# Mutating an antibody against a Clp protease subunit

The target is the ATP-dependent Clp protease proteolytic subunit from Bacteroidota: MVTDNSAGSERAYDIYSLLLKERIIFLGESINETTAALVVAQLIYLNSVDTNQTINLYIQSPGGVVYSGMAIYDTMKMMKAPVATYAVGFTGSMATFLLSAGDKGMRYALPHATVHMHPTGGGSKGYTEDVRIATREQERLQTQIFYLMGKHTGHTWKEIEEFFLRDKYLNAQEAKEYGIVDEVMGDADDLVVLNNAELDIHLMTGNN

The starting antibody Fv, numbered sequentially along its heavy (HC) and light (LC) chains, is: VH: EVQLVESGGGLVQPGGSLRLSCAASGFDFSKYNIHWVRQAPGKGLEWVASINLIFNTQYYADSVKGRFTISADTSKNTAYLQMNSLRAEDTAVYYCARTKGPYGMDYWGQGTLVTVSS VL: DIQMTQSPSSLSASVGDRVTITCRASQSIDDDLAWYQQKPGKAPKLLIYSARRLQSGVPSRFSGSRSGTDFTLTISSLQPEDFATYYCQQYYDGIYTFGQGTKVEIK

Predicted starting complex, target first:
């Protein structure tokens, strides 16, 4: 694995370390083995530090690899600490699934977030039997995702499947209405979380 | 308090049509799934149809597919079951019920009798 | 369709008895199973949802359990008001199926 070490990337990584001290995990990239391993490690760490204080998972992600998303999901559900989820900017596919998986009452969307439900994509190559095996596994995973999301949102897996086939984009209020999130954030009193996220940006850039 | 009240039952000849209503009160109608369940005299319960008002999706038992249509009017907090091409085996008490979140039918109406006979 | 096979079809029991009713699904339905009680001339009443979760207002003598595709409703100490017909119902993915019912009668 190669990390981008540009000055901007290095500073973003330092900011995320500061956010972690405030029990904030920021999933701001596509979901793959690398990003999932980091989120899983952060969840485990924060839970070991304090099993009573909320872990805050901010999600700005188009989704990604299903297996990696399931790794994050399973880890979220094993935590003793409550896990809150926040939709930021754009959240799609597997990331929308993770958004819906936050602890009940603790699933949020920022006021102008877009929540997207997109069918799982996939392709296979190889001999005919290899294609059939891969297709069955993709279908199994897709059904599993729909079932779990149905449990979190109050719908059957077939209702979720039909909705995903429509390739719908939801604003924050619609995401709440469909049961994906519990509340839309739009109150100044919610700034405590944003203030923590902005902590020391000035100091990190200027060593002030 | 939560209430579901069915109406529209009655006697109808085979091949005829009937429209049942389920008036809801005491809860946010638009956030629940609504179901029709029937019970023939002396028989068990049989699910008939369901509607998810959020996704506007409908599901039907094979025994009624193509003949029955479930719908709702959220401005009136009322669900409907349009029953066409009725048969003798459709004779039953028809209940409406809601599901609590993704689980179980927690509130039921008292039912309305539909009799299909010559 | 998913078939729900409920047994026994009827049973006789005395007040204070432990009563067990079984329901088998023809395929996996995870925990998407509910139990209902119905008295003559009345609408069904939800007892258990999600296989083992007790509905609010239902006495604690009622409990549900699951082993694979086999589901069990247990009444730990039967009371006079528990003589009724009991139904299981799967609600996996909008295809709903009730068991045939179990009538619990006075011995």
């Amino acid at each position: 694995m190669v990390t981008d070490n540009s000055a901007g990337s290095e500073r973003a990584y330092d900011i995320y370390s500061l956010l972690l001290k405030e029990r904030i995990i920021f999933l701001g990239e596509s979901i793959n083995e690398t990003t999932a391993a980091l989120v899983v490690a952060q969840l485990i760490y924060l839970n070991s530090v304090d099993t009573n204080q909320t872990i805050n998972l901010y999600i700005q992600s188009p989704g990604g690899v299903v297996y990696s998303g399931m790794a994050i999901y399973d880890t979220m559900k094993m935590m003793k600490a409550p896990v809150a989820t926040y939709a930021v900017g754009f959240t799609g596919s597997m990331a929308t699934f993770l958004l819906s998986a936050g602890d009940k009452g603790m699933r949020y969307a920022l006021p102008h977030a877009t929540v997207h439900m997109h069918p799982t994509g996939g392709g296979s190559k190889g001999y005919t039997e290899d294609v059939r095996i891969a297709t069955r596994e993709q279908e199994r995973l897709q059904t599993q995702i729909f079932y779990l999301m149905g449990k979190h949102t109050g719908h059957t897996w077939k209702e979720i499947e039909e909705f995903f086939l429509r390739d719908k984009y939801l604003n924050a209020q619609e995401a709440k209405e469909y049961g994906i999130v519990d509340e839309v954030m739009g109150d100044a009193d919610d700034l405590v979380v944003l203030n923590n996220a902005e902590l020391d940006i000035h100091l990190m850039t200027g060593n002030n | 308090e939560v209430q579901l009240v069915e109406s529209g039952g009655g006697l109808v000849q085979p091949g005829g049509s009937l429209r049942l209503s389920c008036a809801a009160s005491g809860f946010d109608f638009s956030k629940y799934n609504i179901h029709w369940v029937r019970q023939a005299p002396g028989k068990g319960l049989e699910w008939v149809a369901s509607i998810n008002l959020i996704f506007n999706t409908q599901y039907y038992a094979d025994s009624v597919k193509g003949r029955f249509t479930i719908s709702a009017d959220t401005s009136k907090n009322t669900a409907y079951l349009q029953m066409n091409s009725l048969r003798a085996e459709d004779t039953a008490v028809y209940y409406c019920a809601r599901t609590k979140g993704p689980y179980g039918m927690d509130y039921w109406g008292q039912g309305t009798l539909v009799t299909v006979s010559s | 369709d998913i078939q729900m096979t409920q047994s026994p079809s009827s049973l006789s029991a005395s007040v204070g008895d432990r009563v067990t009713i079984t329901c088998r699904a023809s395929q996996s339905i995870d925990d998407d199973l509910a139990w209902y009680q119905q008295k003559p001339g009345k609408a069904p009443k939800l007892l258990i949802y999600s296989a083992r979760r007790l509905q609010s207002g239902v006495p604690s003598r009622f409990s549900g359990s699951r082993s694979g595709t086999d589901f069990t409703l247990t009444i730990s100490s039967l009371q006079p008001e528990d003589f009724a017909t009991y139904y299981c119902q799967q609600y996996y993915d909008g295809i709903y199926t009730f068991g045939q019912g179990t009538k619990v009668e006075i011995k």

All structures and binding effects here are computed, and only experiments could confirm them.

## 1. HC Tyr59Phe and LC Asp32Ser

HC Tyr59, in CDR-H2, rests against target Glu159. LC Asp32, in CDR-L1, hydrogen-bonds to target Tyr147 and forms a salt bridge with Lys151. Might this mutant be expected to bind more poorly?

No, predicted binding is similar, and the parent sequence stays. Phe59 touches target Lys158 and Glu159, while Ser32 keeps the hydrogen bond. LC Asp30 and Asp31 take over the pairing with Lys151, which probably compensates for the lost charge.

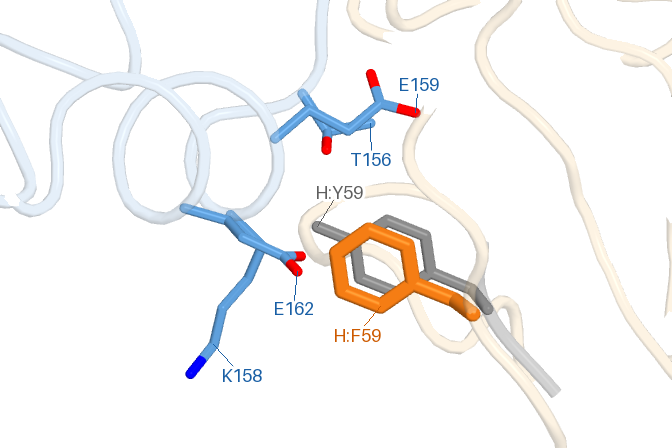
HC Tyr59Phe near target Lys158 and Glu159, with the old side chain gray, the new one orange and target residues blue. Throughout, dashed lines are the polar contacts of just the one model drawn; some don't hold up in repeat predictions, and the text doesn't count them.

## 2. HC Phe55Leu and LC Asp93Phe

HC Phe55, in CDR-H2, lies against target His155, Glu159, Ile160, Phe163 and Tyr178. LC Asp93, in CDR-L3, grazes target Thr156, Trp157 and Lys158. Is this mutant a stronger or weaker predicted binder than the parent sequence?

Far weaker, and it is dropped. The complex cannot be modelled reliably, so its contacts are unknown. Leucine may cover this partly aromatic patch poorly, but either mutation could be responsible.

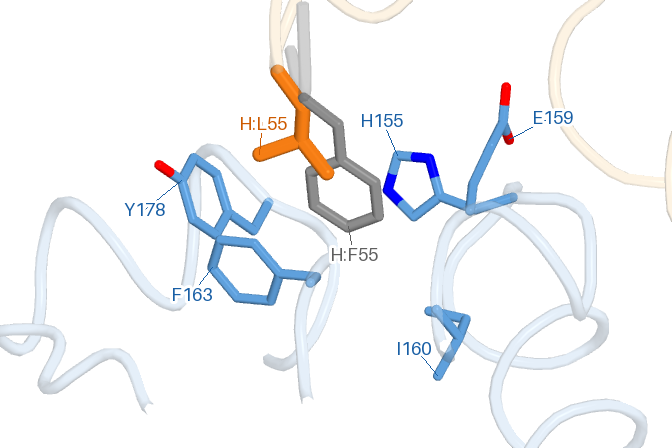
HC Phe55Leu laid onto the earlier pose, beside target His155, Phe163 and Tyr178.

## 3. LC Tyr92Glu

LC Tyr92, in CDR-L3, leans on target Tyr147 and Trp157. Weaker or stronger in the prediction: the binder with glutamate here?

Stronger, and it becomes the parent sequence. Glu92 still touches Tyr147, now hydrogen-bonds to it, and forms a salt bridge with target Lys151. An acid probably suits this pair of hydrogen-bond donors better than a ring does. The antibody also shifts: HC Lys31 pairs with target Glu177, while HC Phe55 leaves Ile160 and Tyr178.

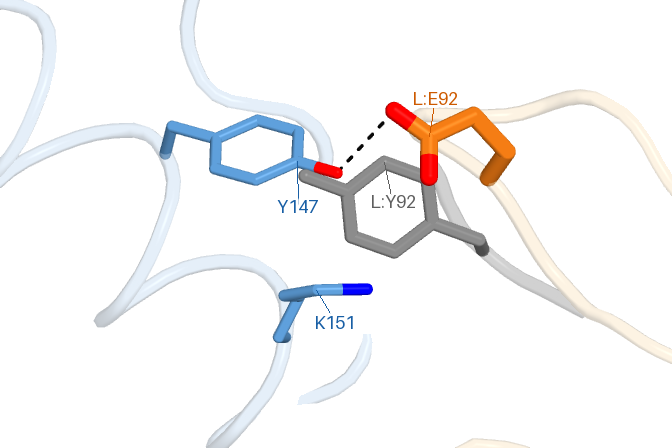
LC Tyr92Glu beside target Tyr147 and Lys151, with the old binder laid onto the new pose.

## 4. LC Arg53Tyr and LC Asp93Glu

LC Arg53, in CDR-L2, forms a salt bridge with target Asp103. LC Asp93 touches target Thr156 and hydrogen-bonds to the Trp157 backbone. Do these mutations strengthen or weaken the modelled complex?

They strengthen it, and both are kept. Tyr53 gives up the salt bridge and lies against target Lys104. Glu93 keeps its hydrogen bond and now touches Tyr147 and Trp157 as well as Thr156. Its extra reach may help, as may the ring on lysine's long side chain.

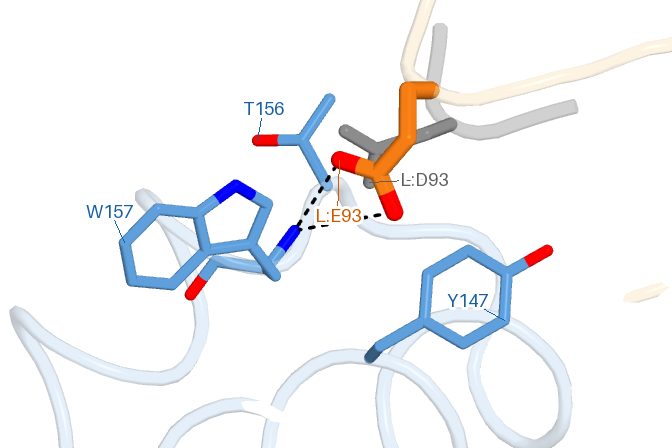
LC Asp93Glu beside target Tyr147, Thr156 and Trp157.

## 5. HC Gln58Thr

HC Gln58, in CDR-H2, has no lasting contact with the target. Would you predict this mutation to be affinity-enhancing, affinity-reducing or neutral?

Neutral, so the parent sequence stays. Threonine does not engage the target either, and a new contact between LC Tyr49 and target Lys104 brings no clear benefit.

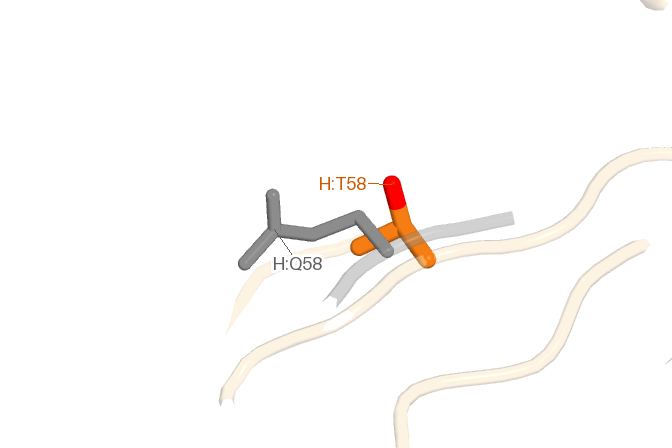
HC Gln58Thr, with no target residue close enough to draw.

## 6. HC Phe55Met and HC Pro102Trp

HC Phe55 now touches target His155, Glu159, Glu162 and Phe163. HC Pro102, in CDR-H3, sits against target Lys104, His152 and Thr153. Might this mutant be expected to bind more poorly?

Yes, poorer binding is expected, and it is set aside. Met55 loses Glu162. Trp102 touches Lys104 and Gly105 but leaves His152 and Thr153, and HC Tyr103 loses its hydrogen bond to the target's Gly105 backbone. Tryptophan may be too bulky here, though methionine could share the blame.

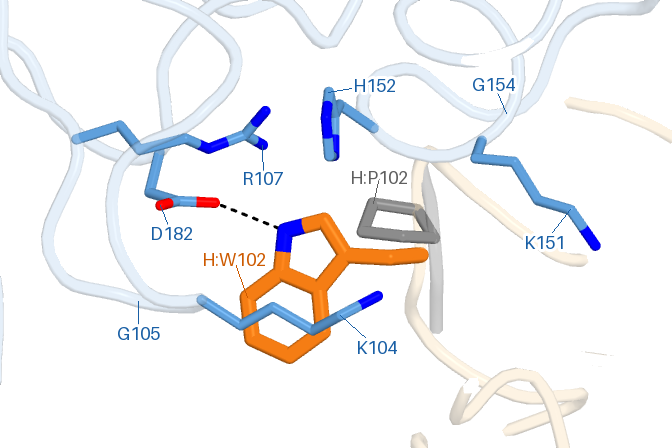
HC Pro102Trp near target Lys104, Gly105 and His152.

## 7. HC Phe55Leu and HC Tyr103Ala

HC Phe55 covers the patch around target His155 and Phe163. HC Tyr103, in CDR-H3, touches target Lys104 and hydrogen-bonds to Asp182 and the Gly105 backbone. Is this mutant a stronger or weaker predicted binder?

Far weaker, with no trustworthy pose, and it is discarded. Removing aromatic rings from two contact sites plausibly costs too much packing, although their separate effects are unknown.

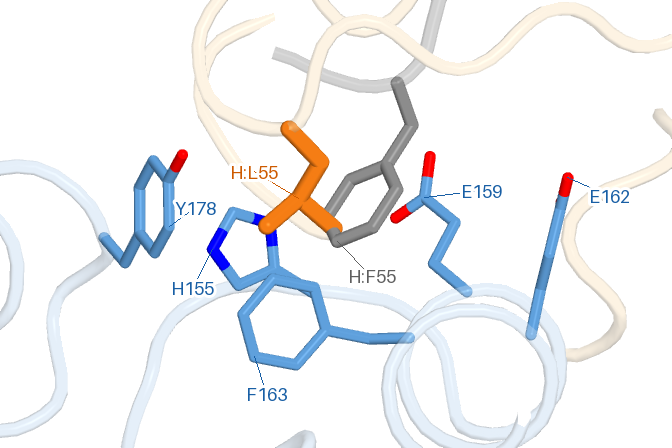
HC Phe55Leu near target His155, Glu159, Glu162 and Phe163.

## 8. HC Tyr32Asn and LC Tyr91Gly

HC Tyr32, in CDR-H1, makes no steady target contact. LC Tyr91, in CDR-L3, only brushes target Gly154, His155 and Thr156. Weaker or stronger in the prediction: the binder without these rings?

Stronger, and this is the new parent sequence. Neither new residue engages the target. Elsewhere, LC Asp32, Tyr49 and Tyr53 gain packing against target Lys151, Lys104 and Asp103 respectively, while HC Lys31 loses its salt bridge. Less bulk may let the loops settle, but the contacts offer no direct explanation.

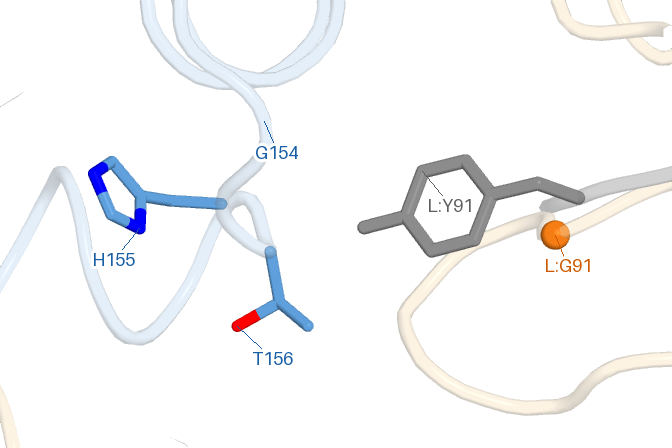
LC Tyr91Gly near target Gly154, His155 and Thr156.

## 9. LC Glu92Tyr and LC Glu93Gly

LC Glu92 bonds to target Tyr147 and Lys151, while LC Glu93 spans target Tyr147, Thr156 and Trp157. Do these mutations strengthen or weaken the modelled complex?

They weaken it greatly and are rejected. Tyr92 touches Tyr147 and Lys151 without the hydrogen bond or salt bridge. Gly93 merely grazes Thr156 and loses the bond to the Trp157 backbone. Losing both sets of polar contacts is the likely cause.

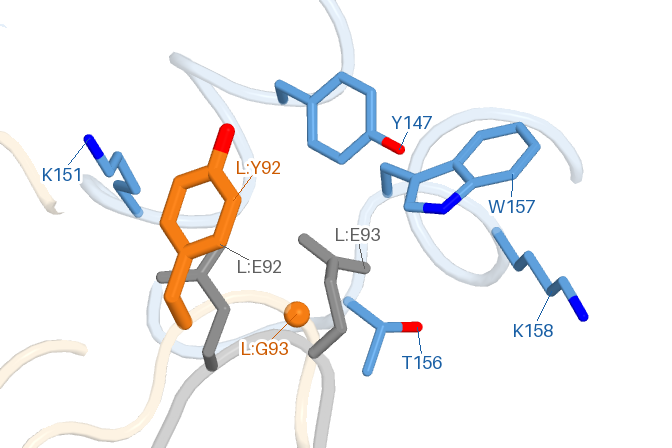
LC Glu92Tyr and Glu93Gly beside target Tyr147, Lys151, Thr156 and Trp157.

## 10. LC Tyr53Arg and LC Glu93Asp

LC Tyr53 now hydrogen-bonds to target Asp103 and touches Lys104, and LC Glu93 bonds to the target's Trp157 backbone. Would you predict restoring the original residues to be affinity-enhancing, affinity-reducing or neutral?

Affinity-reducing, so the parent sequence stands. Arg53 pairs with Asp103, but LC Arg52 loses its own salt bridge there, suggesting that the arginines compete. The shorter Asp93 barely reaches its neighbours.

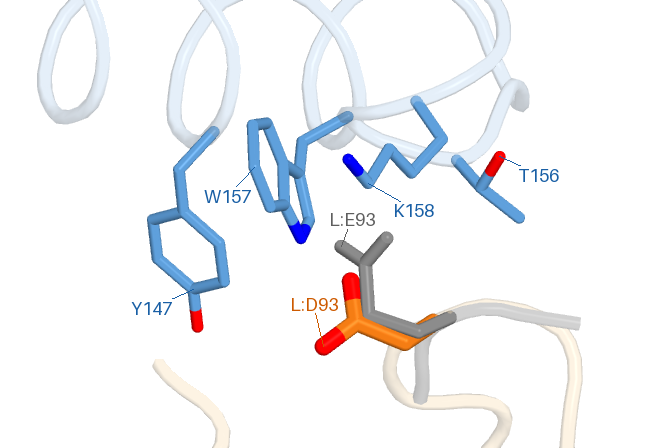
LC Glu93Asp near target Tyr147, Thr156 and Trp157.

## 11. HC Gln58Thr

HC Gln58 remains out of contact in the current parent sequence. Might threonine be expected to bind more poorly in this setting?

No, binding should again be similar, and glutamine stays. Neither side chain engages the target, which probably explains the indifference.

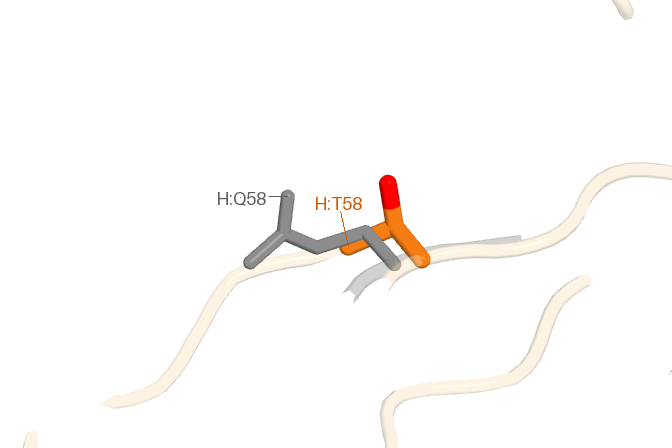
HC Gln58Thr, with no target residue within drawing range.

## 12. LC Glu92Arg

LC Glu92 hydrogen-bonds to target Tyr147 and pairs with Lys151. Is the arginine mutant a stronger or weaker predicted binder?

Weaker, so glutamate stays. Arg92 preserves the packing and hydrogen bond with Tyr147 but cannot pair with lysine. LC Asp30 replaces LC Asp32 as a partner for Lys151, and CDR-L2 loses its bonds to target Asp103. This single mutation suggests that negative charge matters at position 92.

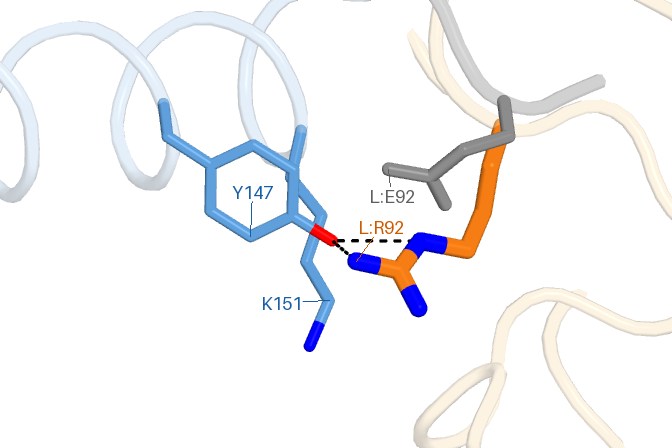
LC Glu92Arg beside target Tyr147 and Lys151.

## 13. HC Pro102Glu and LC Arg52Tyr

HC Pro102 nestles against target Lys104, His152 and Thr153. LC Arg52, in CDR-L2, forms a salt bridge with target Asp103. Weaker or stronger in the prediction: the binder with both replaced?

Much weaker, and it is dropped. Glu102 gains a salt bridge with target Arg107 but sits near the like-charged Asp182. Tyr52 makes no lasting contact, and LC Tyr53 also lets go of Asp103. Repulsion and the loss of Asp103 probably outweigh the new pairing.

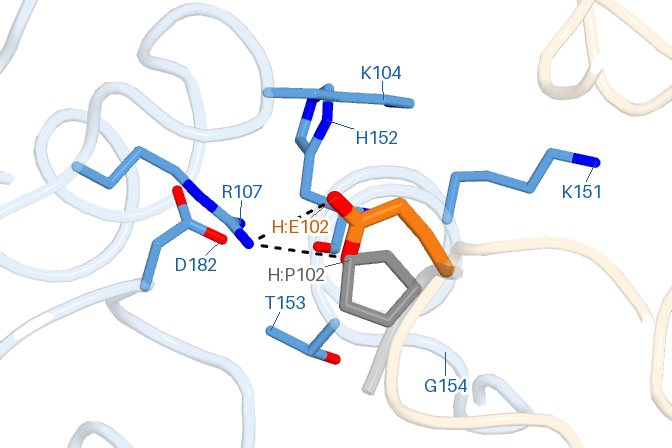
HC Pro102Glu near target Lys104, Arg107, His152 and Asp182.

## 14. HC Gly101Ile and LC Tyr53Arg

HC Gly101, in CDR-H3, skims target Thr153, Gly154 and Gly179. LC Tyr53 lies against target Asp103 and Lys104. Do these mutations strengthen or weaken the modelled complex?

They weaken it, and neither is kept. Ile101 adds packing on target Gly154 and His155, but Arg53 hardly reaches the target. LC Arg52 again loses its salt bridge, and LC Tyr49 and Ser50 lose packing on Lys104. The loosened CDR-L2 may be responsible, though isoleucine could contribute.

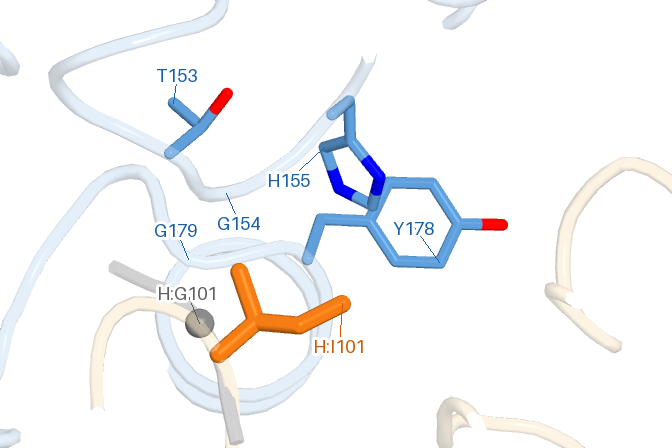
HC Gly101Ile near target Thr153, Gly154 and His155.

## 15. HC Thr99Gln and HC Tyr103Phe

In CDR-H3, HC Thr99 makes no steady contact, while HC Tyr103 hydrogen-bonds to target Asp182. Would you predict this pair to be affinity-enhancing, affinity-reducing or neutral?

Neutral, leaving the parent sequence unchanged. Gln99 just brushes target Gly154. Phe103 loses the hydrogen bond but lies against target Lys104, so the hydroxyl appears dispensable here.

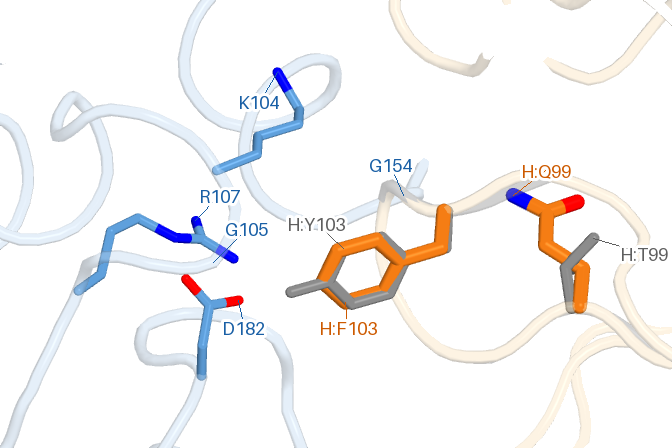
HC Tyr103Phe and Thr99Gln near target Lys104, Gly154 and Asp182.

## 16. HC Thr99Ser

HC Thr99 stays clear of the target. Might the smaller serine be expected to bind more poorly?

No, predicted binding is about the same, and threonine stays. Serine also makes no steady contact, so the lost methyl group probably matters little.

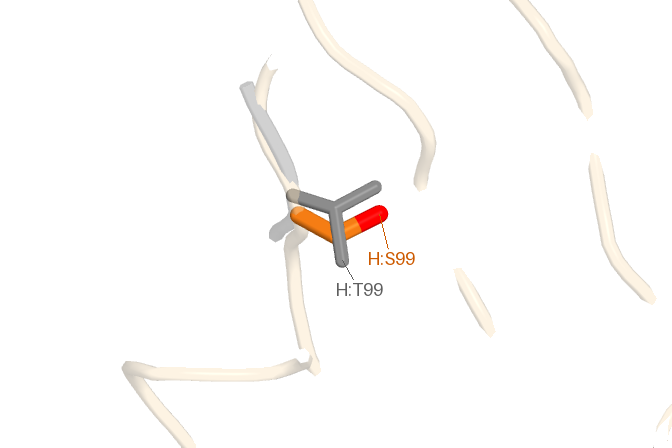
HC Thr99Ser, with no target residue near enough to show.

## What does this target want from a binder?

The best design is mutant 8, carrying HC Tyr32Asn and LC Arg53Tyr, Tyr91Gly, Tyr92Glu and Asp93Glu. It is predicted to bind far better than the starting antibody, and its sequence is: VH: EVQLVESGGGLVQPGGSLRLSCAASGFDFSKNNIHWVRQAPGKGLEWVASINLIFNTQYYADSVKGRFTISADTSKNTAYLQMNSLRAEDTAVYYCARTKGPYGMDYWGQGTLVTVSS VL: DIQMTQSPSSLSASVGDRVTITCRASQSIDDDLAWYQQKPGKAPKLLIYSARYLQSGVPSRFSGSRSGTDFTLTISSLQPEDFATYYCQQGEEGIYTFGQGTKVEIK

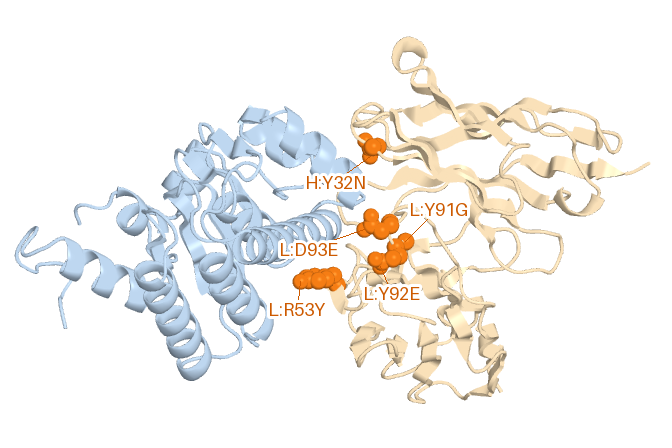
The whole final complex, with the target pale blue, the antibody pale orange and the changed side chains as orange spheres.

The predictions most clearly favor glutamate over tyrosine or arginine at LC 92, facing target Tyr147 and Lys151. Evidence from paired mutations supports a second glutamate at LC 93, long enough to lie along Thr156 and Trp157. It also supports LC Arg52 with Tyr53 against target Asp103 and Lys104.

On the heavy chain, the predictions favor keeping Phe55 against target His155 and Phe163, a compact Pro102 against His152 and Thr153, and an aromatic ring at 103, though none was tested alone. HC Asn52, Thr57 and Tyr59 hydrogen-bond to target Glu159. HC 58 and 99 tolerate the changes tried, and small residues at HC 32 and LC 91 are favored as a pair.

The features to avoid, by these predictions, are positive charge at LC 92, shorter side chains at LC 93, adjacent arginines at LC 52 and 53, loss of the ring at HC 55, and bulk or negative charge at HC 102.